A nanobody against an RloB domain-containing protein

The starting design was a nanobody that laid its CDR3 loop against a hydrophobic patch on an RloB domain-containing protein from Negativicutes. All structures and binding effects described here were computed, and none was measured.

The target, possibly one domain of the protein: MVSWVKHLSLMGKTRIVQVVDYEGNQPNDRQTFLNMLDDMHQASRIKQVDCQLGYSNLTFELWILLHKIDYRTPLTTKAQYLEQLNRAFHKNFETLKKYKQEKNFQNILQNITLDDVKKAIARAERIRKYNEENFHKEVYKRKYIYFKDNPDCSLQEAIKDVLTECGLMKKG

The starting nanobody: EVQLVESGGGLVQAGGSLGLSCSASGLIGNILAMGWYRQAPGKQREFVARINLTGSTKYADTVKGRFTISRDNAKNTVYLQMNSLKPEDTAVYYCSSLGFILFQYWGQGTLVTVSS

Predicted complex (target, then binder):
Amino acid sequence: MVSWVKHLSLMGKTRIVQVVDYEGNQPNDRQTFLNMLDDMHQASRIKQVDCQLGYSNLTFELWILLHKIDYRTPLTTKAQYLEQLNRAFHKNFETLKKYKQEKNFQNILQNITLDDVKKAIARAERIRKYNEENFHKEVYKRKYIYFKDNPDCSLQEAIKDVLTECGLMKKG
Amino acid sequence: EVQLVESGGGLVQAGGSLGLSCSASGLIGNILAMGWYRQAPGKQREFVARINLTGSTKYADTVKGRFTISRDNAKNTVYLQMNSLKPEDTAVYYCSSLGFILFQYWGQGTLVTVSS
Repeated sequence: MVSWVKHLSLMGKTRIVQVVDYEGNQPNDRQTFLNMLDDMHQASRIKQVDCQLGYSNLTFELWILLHKIDYRTPLTTKAQYLEQLNRAFHKNFETLKKYKQEKNFQNILQNITLDDVKKAIARAERIRKYNEENFHKEVYKRKYIYFKDNPDCSLQEAIKDVLTECGLMKKG
Repeated sequence: EVQLVESGGGLVQAGGSLGLSCSASGLIGNILAMGWYRQAPGKQREFVARINLTGSTKYADTVKGRFTISRDNAKNTVYLQMNSLKPEDTAVYYCSSLGFILFQYWGQGTLVTVSS
């Protein structure tokens, strides 16, 4: 399981975003994910900070791809994600490991515009709406929502909030 | 490796002016916003000003009208012009940049001391 914790301090407000892959049809992976959600819940109660979940099922690369493609066919393996990354960004990485190297990842990010980010948010929201209509929603502590049975991501919620705070999106 | 380097801090008398700058270097993706924060001894770090990629600015109420943030679009450099300085402006001033995928970077800080 890949996990990043982003501590953001914007205009006097601290935001903690847990960026994590949901890889989990295995019991160990599922329990690790649930333990992380519990840690976030306990932290939000104690420190009065805004804790947000930024998960992706199957992998964070779903969020990256949504910047360039409209999601139409579920991608369920890491090899499928690599193929689509290479196509969308005009690359020929042999492995996801090579793509994730800092220089290569930063090169990918340089090809993303603010308009791309706004489109990615809309595409992710459309996927979430589809999942809510067609798949069983998992809810942890009445707060953290995820879908185990179809691709989904939630990082767009934190990014939308940040863009709004920075004056790059309208409220609402 | 991304680095933010502040410069321009120092000692200034109350009522005076001081200009700060911050240069970003290294492998940086597109930047959503750059800004300034400050921390006085024993206090929480507080927001001062930010400028986003469209040039729109925002200021803390405590500095509005006295401080001006600006950006050199070509050089990933942000400036803070501080006028009518007061002793309560004494703090370590930190530059920050925010990227598209929630990468937030911080400088080491530069000390500004305003004497009465």

Numbering runs sequentially along each chain rather than following an antibody scheme. The binder's F100, I101, L102 and F103 packed mainly against target helices, while its Y37 and Q104 hydrogen-bonded to the target backbone around S9. From CDR2, R50 and N52 bonded to the backbone of target C166. Each mutant was made from the best design so far, the template, and compared with it.

The first mutant combined G to F at position 29, A to M at 33 and L to Y at 53, and was expected to be a much weaker binder. Binder G29 had made a backbone hydrogen bond to target Q106, A33 had grazed C166, and L53 had rested on L168. No reliable pose emerged, perhaps because the larger side chains crowded the interface.

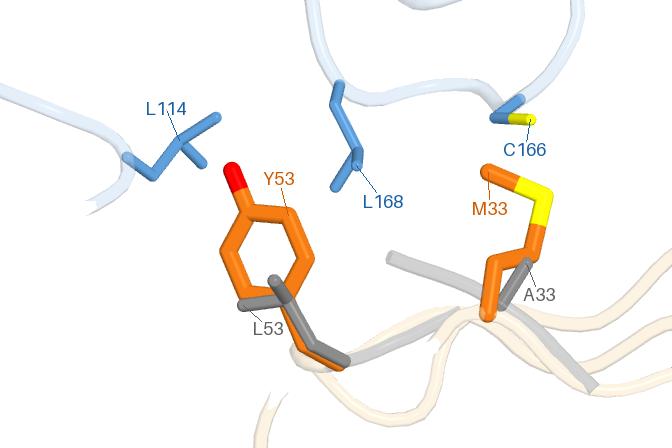
L to Y at 53 and A to M at 33, overlaid on the template's pose near target L114, C166 and L168, with old side chains gray, new ones orange and target residues blue. These views use one predicted model apiece and draw its polar contacts as dashes; the discussion ignores those that don't recur across predictions.

With N to Y at position 30 and F to W at 100, a weaker binder was expected. N30 had bonded to the backbone of target I112, and F100 had packed against I112, T113, L114 and V117. The mutant's placement was uncertain, and neither substitution could be singled out.

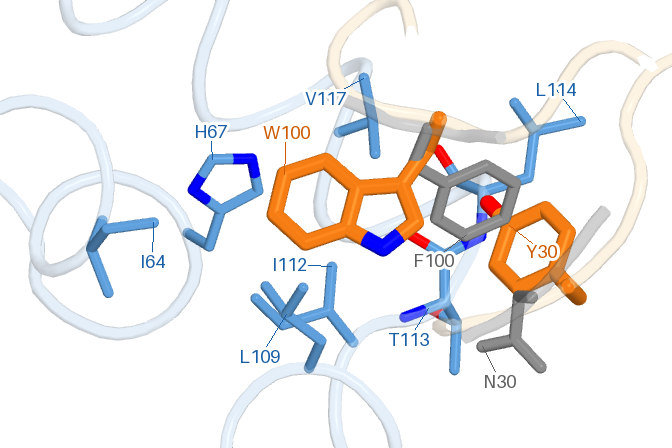
F to W at 100 and N to Y at 30, near target I112, L114 and V117.

T to L at position 54 left predicted binding about the same. Leucine packed against target L168, which threonine had only brushed, and binder N52 gained a backbone bond to target G167. More contact brought no evident benefit.

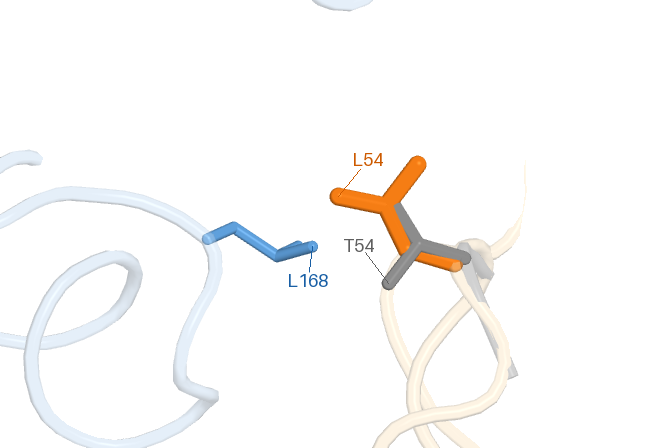
T to L at 54, beside target L168.

I to T at position 28, T to D at 54 and F to P at 103 together gave an expected weaker binder, with no dependable pose. The first two had scarcely touched the target, whereas F103 had lain against target F105 and L109. Proline may have distorted CDR3, though it was not tested alone.

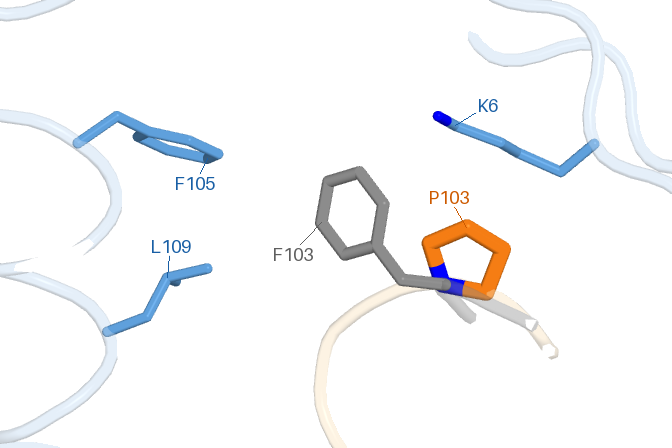
F to P at 103, near target K6, F105 and L109.

Pairing I to T at position 28 with L to I at 32 was also expected to weaken binding. L32 had packed on target L163 and L168, and isoleucine, branching closer to the backbone, might fit there less well. The pose was too uncertain to tell.

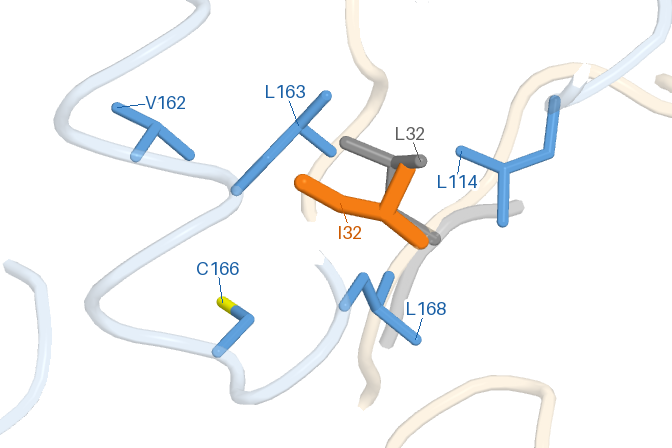
L to I at 32, near target L114, L163 and L168.

A to V at position 33 was expected to make a stronger binder. Valine packed against target C166, which alanine had hardly reached, suggesting that it filled a small gap. This mutant became the template.

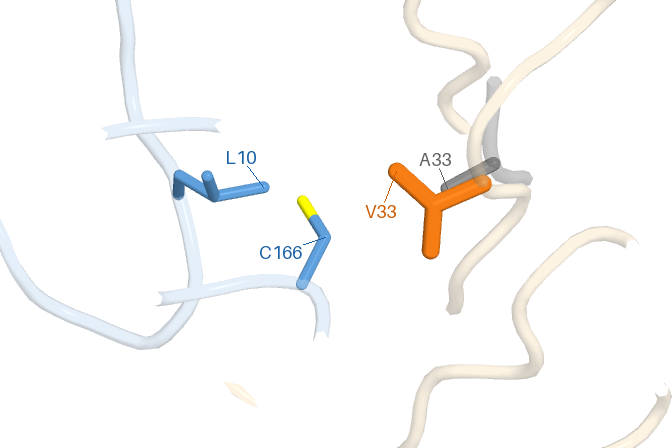
A to V at 33, near target L10 and C166.

The mutant with R to V at position 50 and N to Q at 52 was expected to be a far weaker binder. R50 had packed on target M11 and C166, while N52 had bonded to the C166 backbone. No clear pose remained; a shorter side chain and a longer amide plausibly disturbed that arrangement.

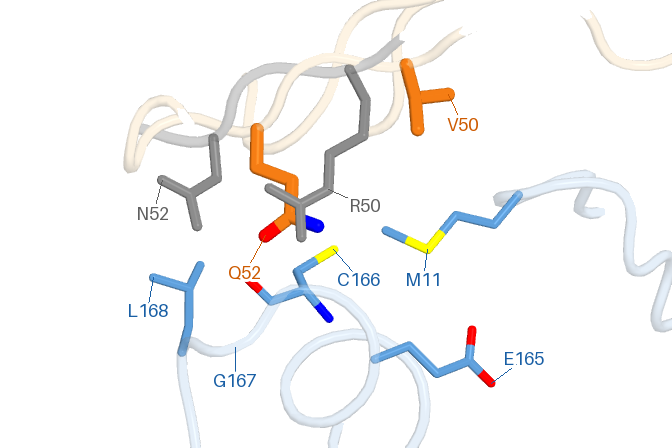
N to Q at 52 and R to V at 50, near target M11, C166 and L168.

For N to E at position 52 with L to F at 53, the prediction was much weaker binding, without a settled pose. Glutamate's side chain cannot donate a hydrogen bond as asparagine's can, and phenylalanine may have been too bulky where leucine had met target L114 and L168.

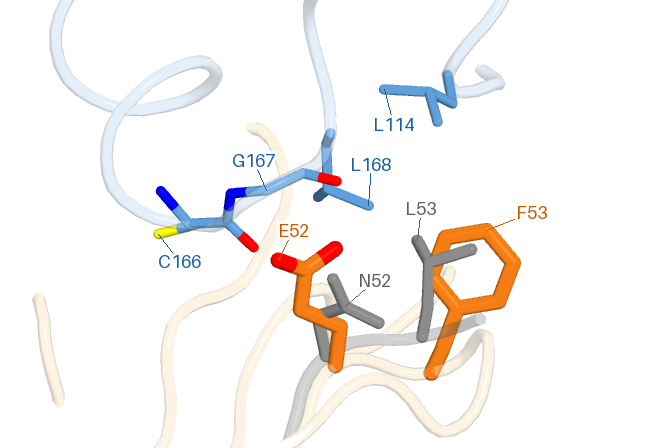
N to E at 52 and L to F at 53, overlaid on the template's pose near target L114, C166 and L168.

V to P at position 33 and L to R at 98 yielded an expected much weaker binder that could not be placed reliably. The old residues had packed on target C166 and L10, respectively. A strained backbone or a charge at a hydrophobic contact could have been responsible.

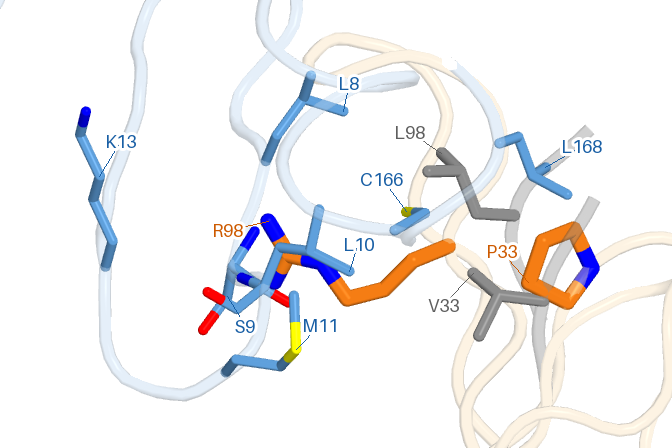
L to R at 98 and V to P at 33, overlaid on the template's pose near target L10 and C166.

L to F at position 98 with L to W at 102 was expected to bind far more weakly. L98 had met target L10, and L102 had nestled among L8, V17, I159 and V162. With no trustworthy pose, overfilling by the rings was only a likely explanation.

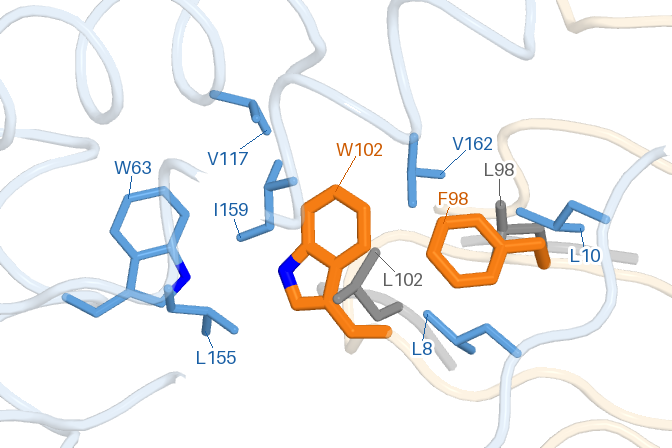
L to W at 102 and L to F at 98, near target L8, L10, I159 and V162.

After L to T at position 102 and F to R at 103, a much weaker binder was expected, again without a definite pose. Threonine probably suited the hydrophobic pocket of L102 poorly, and arginine put a positive charge where F103 had touched target K6, F105 and L109.

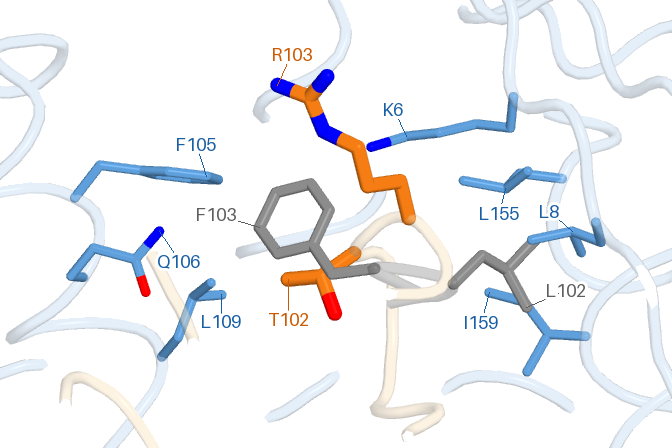
L to T at 102 and F to R at 103, overlaid on the template's pose near target K6, L8, F105 and I159.

L to V at position 53 together with I to L at 101 produced an expected stronger binder. Valine drew back from target L114 and L168, while leucine kept isoleucine's contacts with F105 and L109 and also reached F60 and I64. A better fit at 101 was plausible but not isolated. Both substitutions entered the template.

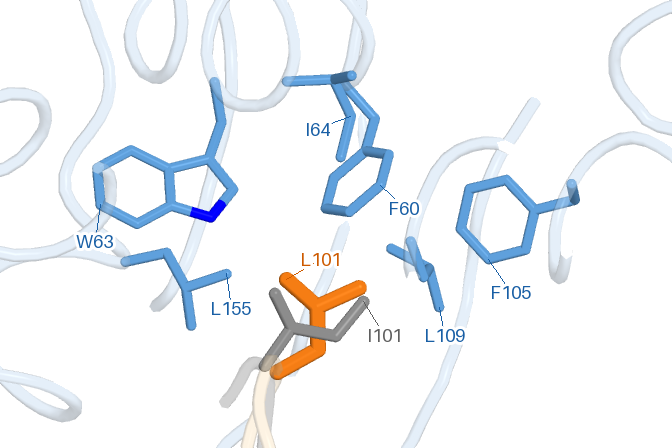
I to L at 101, among target F60, I64, F105 and L109.

Combining N to I at position 30, R to V at 50 and L to W at 98 made an expected far weaker binder. Residue 30 loosened from target L109, residue 50 lost C166, and tryptophan left L10 for V162 and L163. Binder N52 also lost its bond to target G167, and L102 its contact with V162, suggesting a wider disturbance.

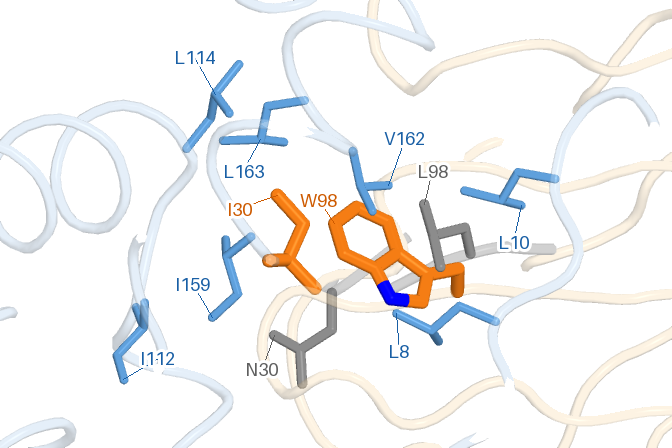
L to W at 98 and N to I at 30, near target L10, L114, V162 and L163.

L to G at position 27, T to S at 54 and L to F at 101 were expected to leave binding essentially unchanged. Glycine gave up target Q106 and Q110, serine still only grazed L168, and phenylalanine added W63, H67 and I112. Gains and losses may have cancelled, and the template stayed.

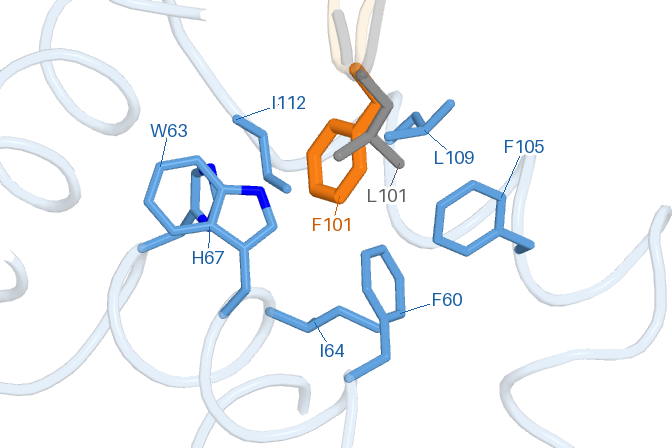
L to F at 101, among target F60, W63, H67 and I112.

R to K at position 50, by itself, was expected to give a much weaker binder. Lysine kept the charge, yet no convincing pose survived. Arginine's reach and flat guanidinium group, lying against target M11 and C166, apparently mattered beyond charge alone.

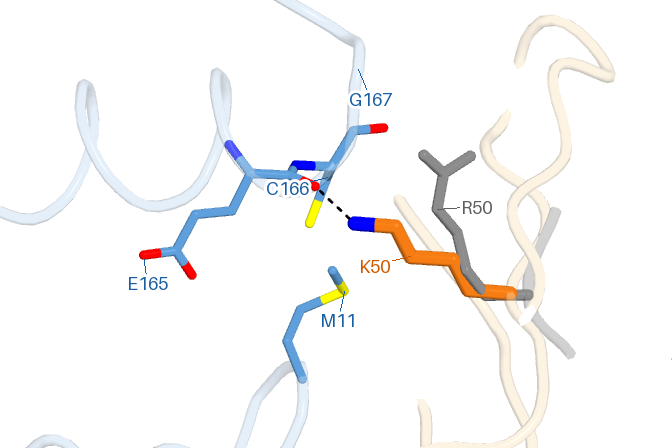
R to K at 50, near target M11 and C166.

A weaker binder was expected from F to D at position 100. The ring had packed on target I112, T113, L114 and V117, whereas aspartate merely skimmed L109 and I112. A short, charged side chain presumably left this hydrophobic surface poorly covered.

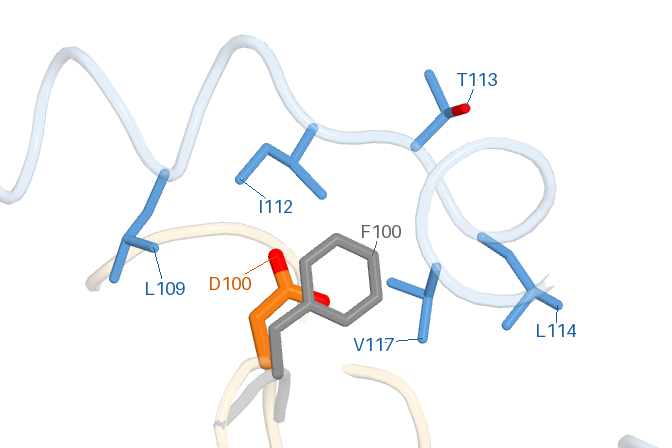
F to D at 100, near target I112, L114 and V117.

The mutant carrying G to S at position 29, T to L at 54 and F to S at 103 was expected to be a stronger binder, and became the template. S29 brushed target Q110, where glycine had lacked steady contact, and L54 packed on L168. By then F103 had only grazed target K6 and L109, and serine stayed near K6. These contacts did not explain the gain, especially as L54 alone had been neutral in the starting design.

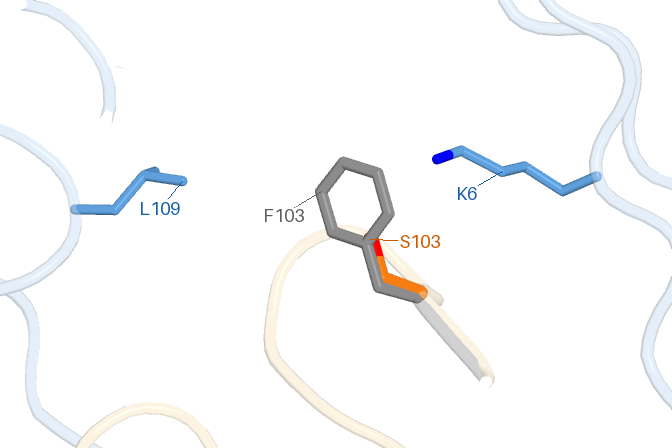
F to S at 103, near target K6 and L109.

That design was the best overall. It carried S29, V33, V53, L54, L101 and S103, had a confidently modelled interface, and was expected to be a much stronger binder than the start.

Its sequence: EVQLVESGGGLVQAGGSLGLSCSASGLISNILVMGWYRQAPGKQREFVARINVLGSTKYADTVKGRFTISRDNAKNTVYLQMNSLKPEDTAVYYCSSLGFLLSQYWGQGTLVTVSS

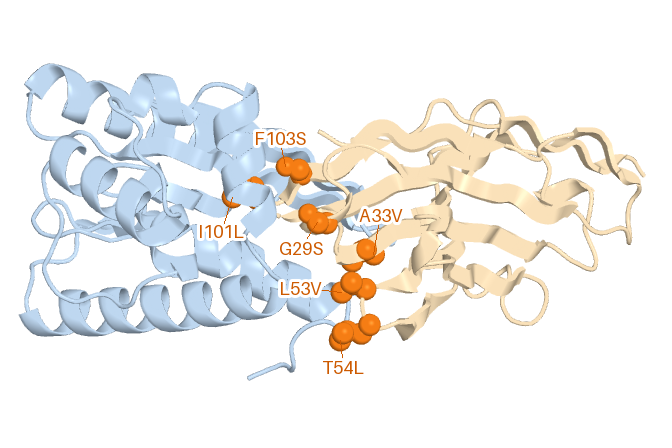
The final complex, with the target pale blue, the binder pale orange and side chains differing from the start as orange spheres.

For this target, the predictions favored well-fitted hydrophobic side chains in the binder's CDR3: phenylalanine at 100 against target I112 and V117, leucine at 101 against F60, F105 and L109, and leucines at 98 and 102 against L10 and the pocket around I159. Around target C166, they favored valine at binder position 33 and arginine at 50, with N52, Y37 and Q104 retaining hydrogen bonds to the target backbone. Binder positions 53 and 103 could be small. The predictions argued against replacing R50, even with lysine, against aspartate at 100, and, less certainly because these came in combinations, against changing N52 or putting bulky rings or polar side chains at 98 and 102.